Designing a minibinder against a bacterial HMA domain

The target is a bacterial protein containing an HMA (heavy-metal-associated) domain, and the binder is a helical miniprotein of 83 residues.

Target sequence: MTIELKVPTISCQHCVNAITSEVSQLQGVQRVAVDLGSKQVSVEADERVTTAAVIGAINEAGYDDVSVLN

Starting binder sequence: SALKEIIRRRMEETRREMSREAFEEAGVTEEEIEEFMEREVEEIAEMNAGKETEEEIAPELKALPPAFKRLIRRKERERAANQ

Predicted structure:
């Protein structure tokens, strides 16, 4: 399944790397794509991964302004 | 280098704007903050080699508050895991 989120405060590749690292550590996450231009985060994961867990990982990366797009 | 000094100055400004209580409650020592800042200065400078002005690296500088938050939150996570 795919979880789509918007993180409007992403500003650079360093931000992308930080978010990717935190979200990838979640068990069951298969792919993380962060688009610097659109400020969107796309997470491909199995069903044990919740949207709340993904948001929590983005918060761990230092980003609190997160909205769900699905 | 001039680029590192720009980055260091902005990190100091960002550090001062953030809550000292947040660092203390997470258990982040002054030494850990200083080590983190120097590491970030080096990493950002390497990612932006060849750039010389604050305007050229403005997108990287906007990531400094999140970087400090990440430091705090990683420390909080480490403490929880050690409980």
């Amino acid at each position: 399944m795919t979880i789509e989120l918007k993180v409007p405060t992403i500003s650079c590749q360093h931000c992308v790397n930080a978010i990717t690292s935190e979200v990838s550590q979640l068990q069951g996450v298969q792919r993380v794509a962060v688009d610097l231009g659109s400020k969107q985060v796309s997470v491909e994961a199995d069903e044990r991964v919740t949207t709340a867990a993904v948001i929590g990982a983005i918060n761990e990366a230092g980003y609190d302004d997160v909205s769900v797009l699905n | 280098s001039a680029l590192k000094e720009i980055i260091r100055r902005r990190m100091e400004e960002t550090r001062r704007e953030m809550s000292r209580e947040a660092f203390e409650e997470a258990g982040v020592t002054e030494e850990e903050i200083e080590e983190f800042m120097e590491r970030e200065v080096e990493e950002i400078a390497e990612m932006n080699a060849g750039k010389e002005t604050e305007e050229e690296i403005a997108p990287e500088l906007k990531a400094l508050p999140p970087a400090f938050k990440r430091l705090i939150r990683r420390k909080e996570r480490e403490r929880a895991a050690n409980q």

The target's site includes the helical residues Q13, H14, C15, N17, A18, E22, N59, E60 and A61, and the loop residues T9, S11, C12, G62, Y63 and D64. The binder meets it mainly with helix 4, while helix 3 lies against the target's H14. All structures and binding effects described here come from computation, and none has been measured in a laboratory.

1. What does R73K do to the starting design? The binder's R73, on helix 4, hydrogen bonds to the backbone of the target's N59, packs against E60 and forms a salt bridge with D64. The mutation is predicted to be damaging and is dropped. Lysine keeps the salt bridge and rests against N59 and E60, but the hydrogen bond disappears. Arginine's broad guanidinium group can probably reach the backbone and the acid together in a way that lysine's amine cannot.

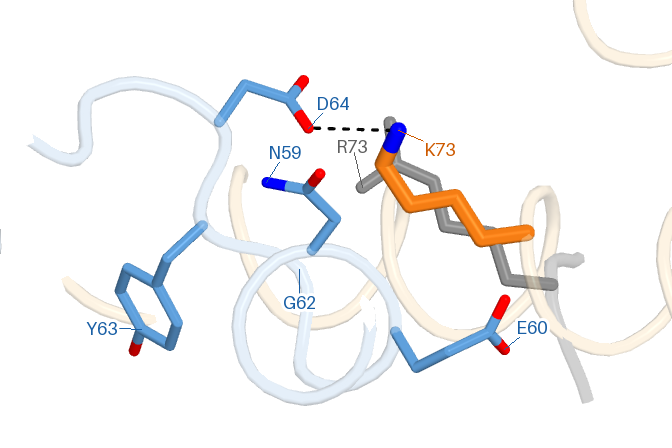
R73K is shown near the target's N59, E60 and D64, with the old side chain gray, the new one orange and target residues blue. Here and below, any dashes link polar atoms that lie close in one sampled model; the text follows the consensus of the predictions, so the two can differ.

2. How about R77H, one turn further along the helix? The binder's R77 forms salt bridges with the target's E22 and E60. The predicted effect is strongly negative, so arginine stays. The complex cannot be modelled with confidence, which leaves the new contacts unknown. Histidine is shorter and mostly uncharged, and likely a poor partner for these glutamates.

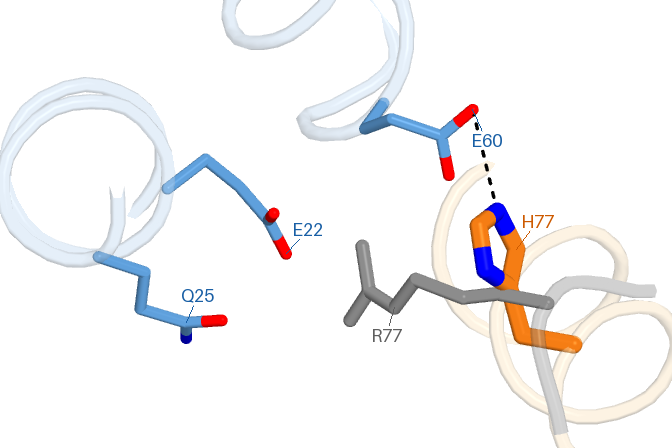
R77H is shown with the target's E22, Q25 and E60.

3. What happens with P59V? The binder's P59, in helix 4, makes a backbone hydrogen bond to the target's S11. Valine is predicted to be damaging and is not kept. The bond survives, so the contacts do not explain the result. Proline's rigid ring may help set the local backbone shape.

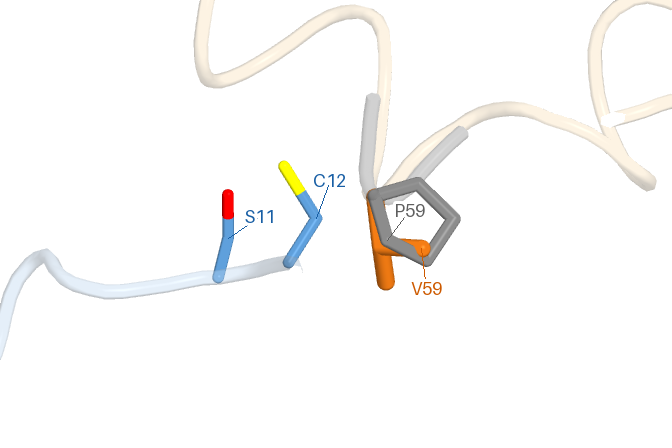
P59V is shown beside the target's S11 and C12.

4. Next door, what follows from E60Q? The binder's own E60 packs against the target's C12. Here the predicted effect is negative, and glutamate remains. Glutamine touches C12 too and is nearly the same size, which suggests that the charge matters, though no contact shows why.

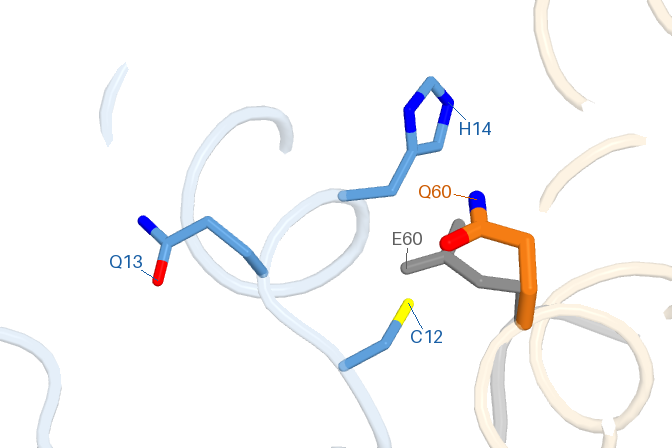
E60Q is shown with the target's C12, Q13 and H14.

5. How does the starting design respond to R73Q? This replaces the arginine that engages the target's N59, E60 and D64 with a neutral amide. The mutation is predicted to be severely damaging and is discarded. No reliable bound arrangement emerges. Glutamine can donate hydrogen bonds, but it probably lacks both the reach and the charge that let lysine keep hold of D64.

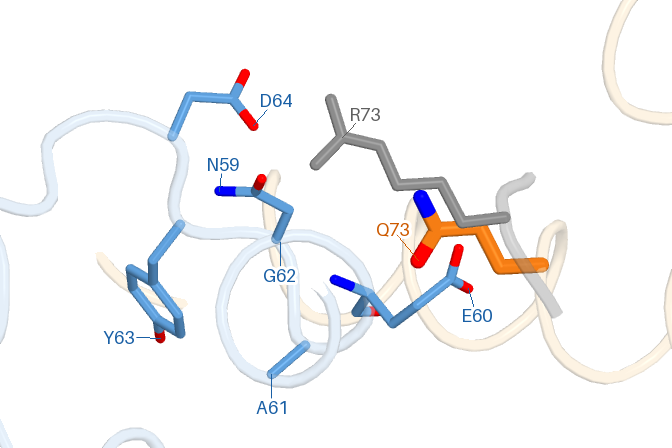
R73Q is shown against the target's stretch from N59 to D64.

6. What should we expect from L64F? The binder's L64 sits in helix 4 and has no consistent contact with the target. Phenylalanine is predicted to be advantageous, and this becomes the best design so far. The new ring makes no lasting contact either. Elsewhere, the binder's I44 comes to pack against the target's H14, while the binder's K69 stops packing on G62. The benefit is presumably indirect, perhaps through a change in how the binder's helices sit together.

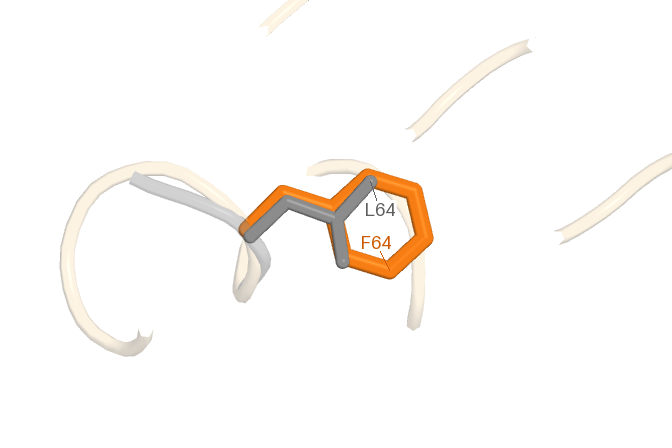
L64F is shown with no target residue near enough to be drawn.

7. With F64 in place, what does R70K do? The binder's R70, on helix 4, lies against the target's A61 and hydrogen bonds to its backbone. The predicted effect is negative, so R70 is retained. Lysine still touches A61, and the binder's K69 regains its packing on G62, but the hydrogen bond is gone. As at position 73, arginine seems better shaped to reach a backbone carbonyl.

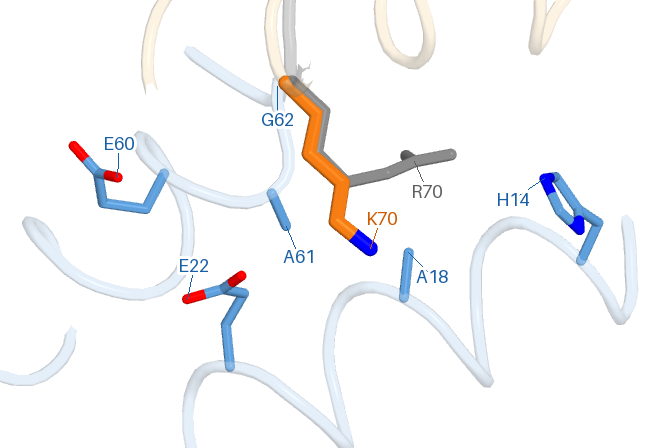
R70K is shown with target residues including A18, E22, A61 and G62.

8. What is the effect of R73A? In the best design so far, the binder's R73 still contacts the target's N59, E60 and D64. Alanine is predicted to be highly damaging and is set aside. The binder's placement becomes uncertain, plausibly because a methyl group can supply neither the salt bridge nor the hydrogen bond, and offers little packing surface.

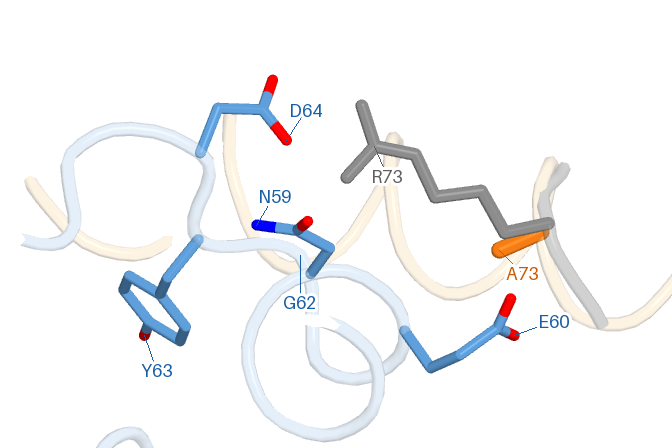
R73A is shown near the target's N59, E60 and D64.

9. And R73T? A small hydroxyl-bearing side chain now replaces that same arginine facing the target's N59, E60 and D64. The predicted effect is strongly negative, and the mutation is dropped. Again there is no trustworthy model of the complex. Threonine is short and neutral, so a polar group alone appears insufficient where length and positive charge are lost.

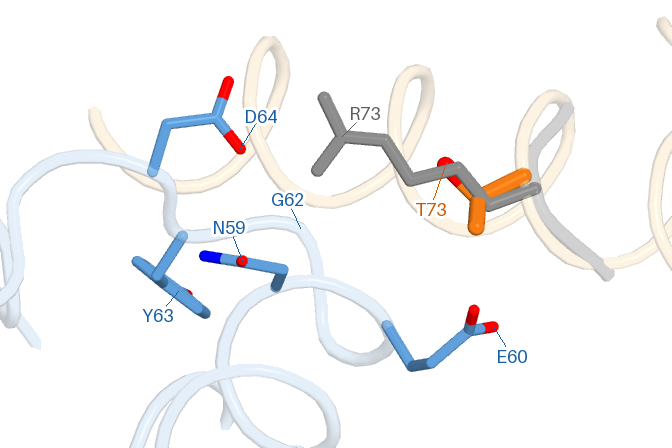
R73T is shown alongside the target's N59, E60 and D64.

10. What comes of R77L? In the best design so far, the binder's R77 forms a salt bridge with the target's E60. Leucine is predicted to be very damaging, so arginine stays. No binding mode can be assigned with confidence. Leucine suits a helix but cannot pair with an acid, and together with the histidine result this points to a need for a long, positive side chain.

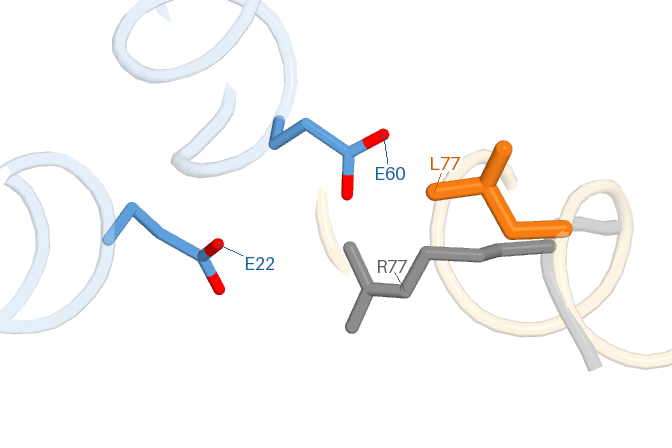
R77L is shown with the target's E22 and E60.

11. Where does A63S leave the design? The binder's A63, on helix 4, only grazes the target's S11, C12, C15 and Y63. Serine is predicted to be tolerated, with no clear gain, so alanine is kept. It brushes the same residues as well as H14. Its hydroxyl finds no steady partner, which may be why one small side chain does about as well as the other.

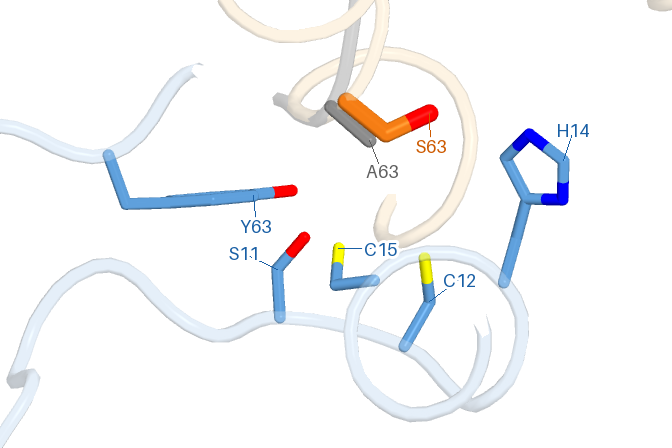
A63S is shown among the target's S11, C12, H14, C15 and Y63.

12. What does the model make of K69H? The binder's K69, on helix 4, forms a salt bridge with the target's D64. The predicted effect is sharply negative, and lysine remains. The bound structure is too uncertain to read contacts from, but a shorter, largely neutral ring would probably give up the pairing with D64.

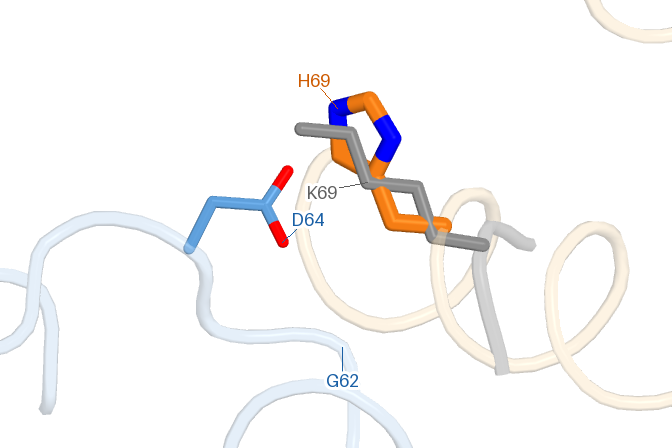
K69H is shown near the target's G62 and D64.

13. How does P66H fare? The binder's P66, on helix 4, packs against G62 and Y63 in a target loop. The predicted effect is positive, and H66 joins F64 in the best design so far. Histidine keeps the packing on Y63 and hydrogen bonds to the backbone of G62. Proline has no hydrogen bond donor, so this added polar contact is a likely source of the gain.

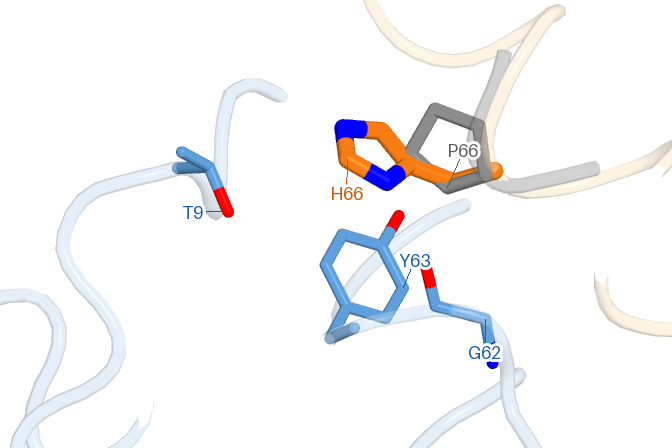
P66H is shown with the target's T9, G62 and Y63.

14. What changes with K62L? The binder's K62, on helix 4, rests against the target's S11. The mutation is predicted to be tolerated but brings no clear benefit, and it is not carried forward. Leucine packs on S11 as well, suggesting that this contact uses the hydrocarbon part of the side chain and has little need of its charge.

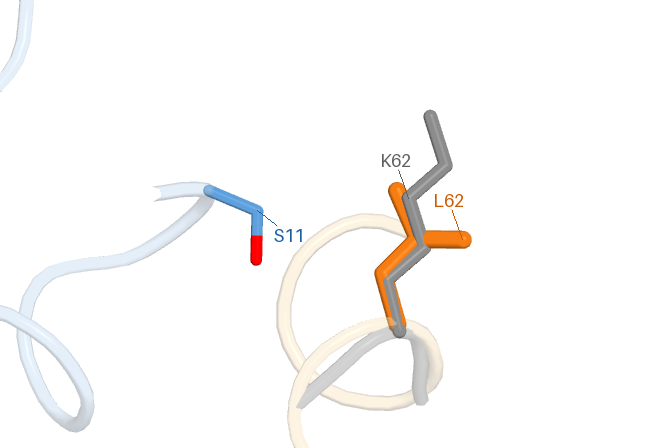
K62L is shown beside the target's S11.

15. What about K69Y? In the best design so far, the binder's K69 packs on the target's G62 and pairs with D64. Tyrosine is predicted to be severely damaging and is discarded. It makes only glancing contact with G62 and loses the salt bridge, and the binder's R74 also loses its bridge to the target's E22. As with histidine, a ring seems unable to stand in for lysine's flexible, charged chain.

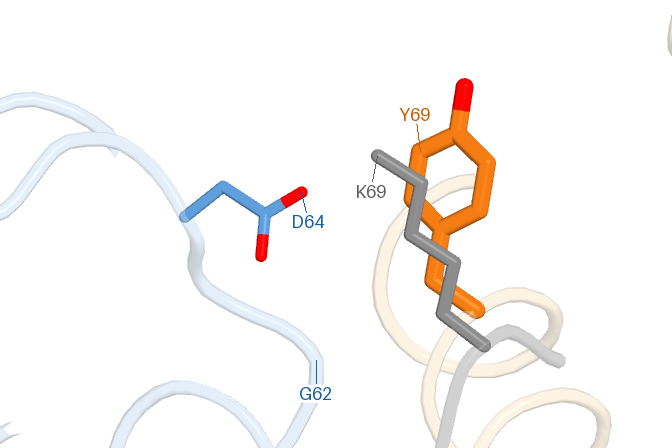
K69Y is shown with the target's G62 and D64.

16. What does R74P do? The binder's R74, on helix 4, forms a salt bridge with the target's E22. The predicted effect is strongly negative, so R74 stays. Proline merely skims the target's E60 and leaves no bridge to E22. It may also distort the helix between R73 and R77, and this trial cannot separate lost charge from backbone strain.

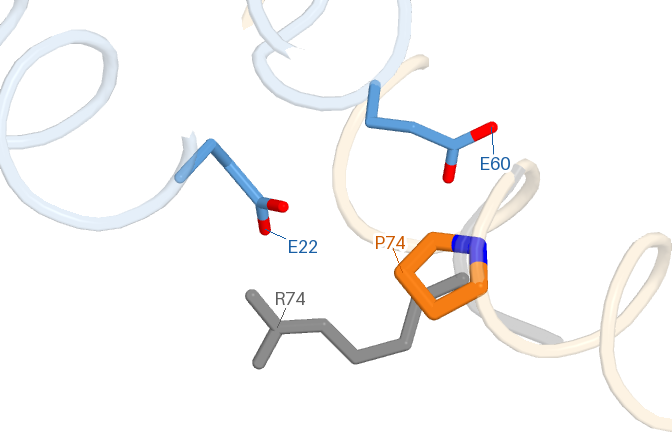
R74P is shown near the target's E22 and E60.

17. Over on helix 3, what follows from M47L? The binder's M47 packs against the target's Q13 and H14. Leucine is predicted to be advantageous, and L47 joins F64 and H66 in the best design so far. It touches the same residues, while the binder's E43 loses a hydrogen bond to H14, so the contacts do not account for the gain. The less flexible leucine may pay a smaller price for settling into place.

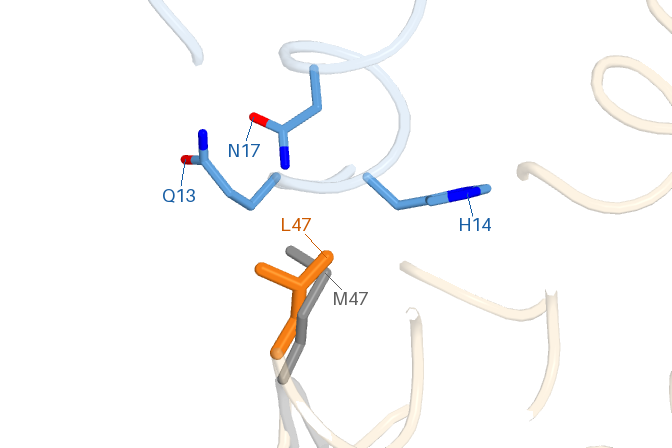
M47L is shown with the target's Q13, H14 and N17.

18. How does R73K behave alongside F64, H66 and L47? The binder's R73 still bonds to the backbone of the target's N59, packs on E60 and pairs with D64. Lysine is predicted to be damaging and is dropped. As in trial 1, it preserves the salt bridge and packing but loses the hydrogen bond. Charge probably explains why it does less harm than glutamine, alanine or threonine, and the missing bond why it trails arginine.

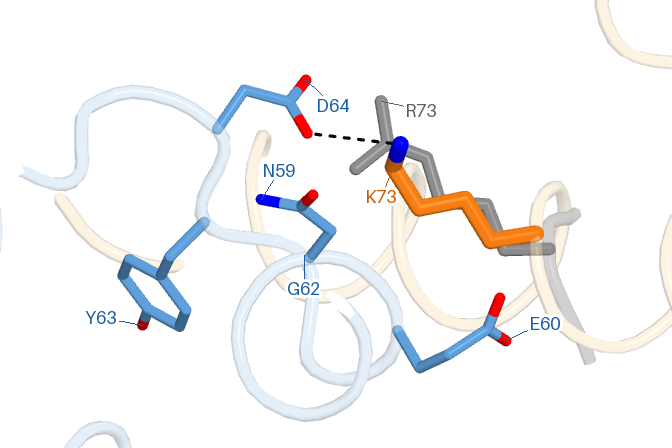
R73K is shown with the target's N59, E60, G62, Y63 and D64.

19. What happens with H66P, which restores the starting residue? The binder's H66 hydrogen bonds to the backbone of the target's G62 and packs against Y63. The predicted effect is negative, and histidine is kept. Proline packs on G62 and Y63 without the hydrogen bond. This mirrors trial 13 and supports the inference that the bond contributes.

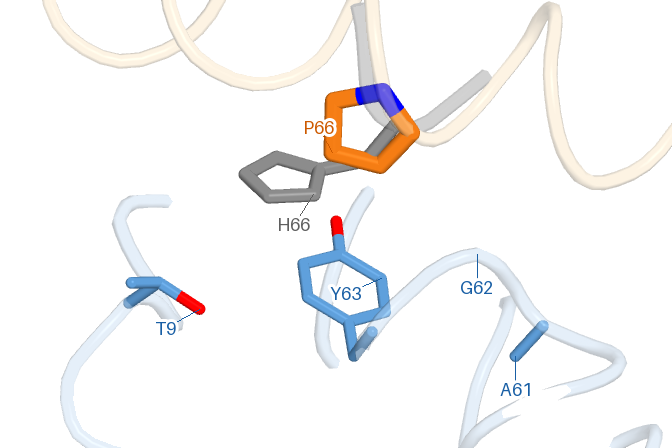
H66P is shown with the target's T9, A61, G62 and Y63.

The best design overall carries M47L + L64F + P66H. It is predicted to bind far better than the starting design, and its interface is modelled with confidence.

Final binder sequence: SALKEIIRRRMEETRREMSREAFEEAGVTEEEIEEFMEREVEEIAELNAGKETEEEIAPELKAFPHAFKRLIRRKERERAANQ

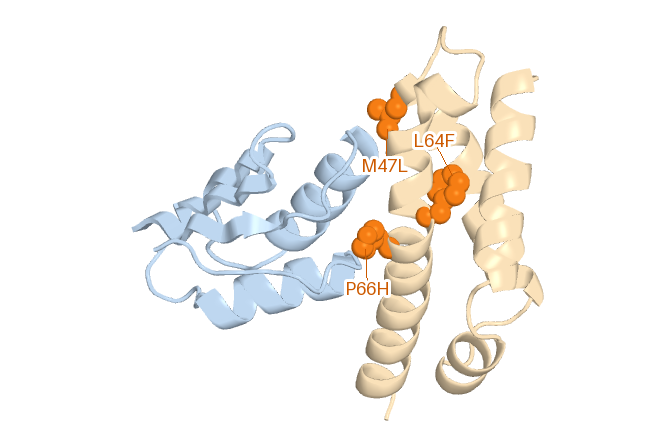
The whole final complex is shown with the target pale blue, the binder pale orange and the side chains that differ from the start as orange spheres.

So what does this target want from a binder? Above all, the predictions favor long, positive side chains along helix 4, facing the target's acids. In the final model, the binder's K69 and R73 pair with D64, R74 with E22, and R77 with E22 and E60. They also favor hydrogen bond donors that reach the target's backbone: R73 to N59, R70 to A61 and H66 to G62. Arginine is preferred to lysine at both 70 and 73.

Near the target's S11 and C12, the predictions favor keeping the binder's P59 and E60, while position 62 accepts lysine or leucine and position 63 alanine or serine. On helix 3 they favor leucine at 47 against the target's Q13 and H14, with the binder's E40, E43 and I44 also meeting H14. Phenylalanine is preferred at binder position 64, apparently for an indirect effect. The changes they most strongly disfavor are shorter or uncharged side chains in place of K69, R73 or R77, and proline in place of R74.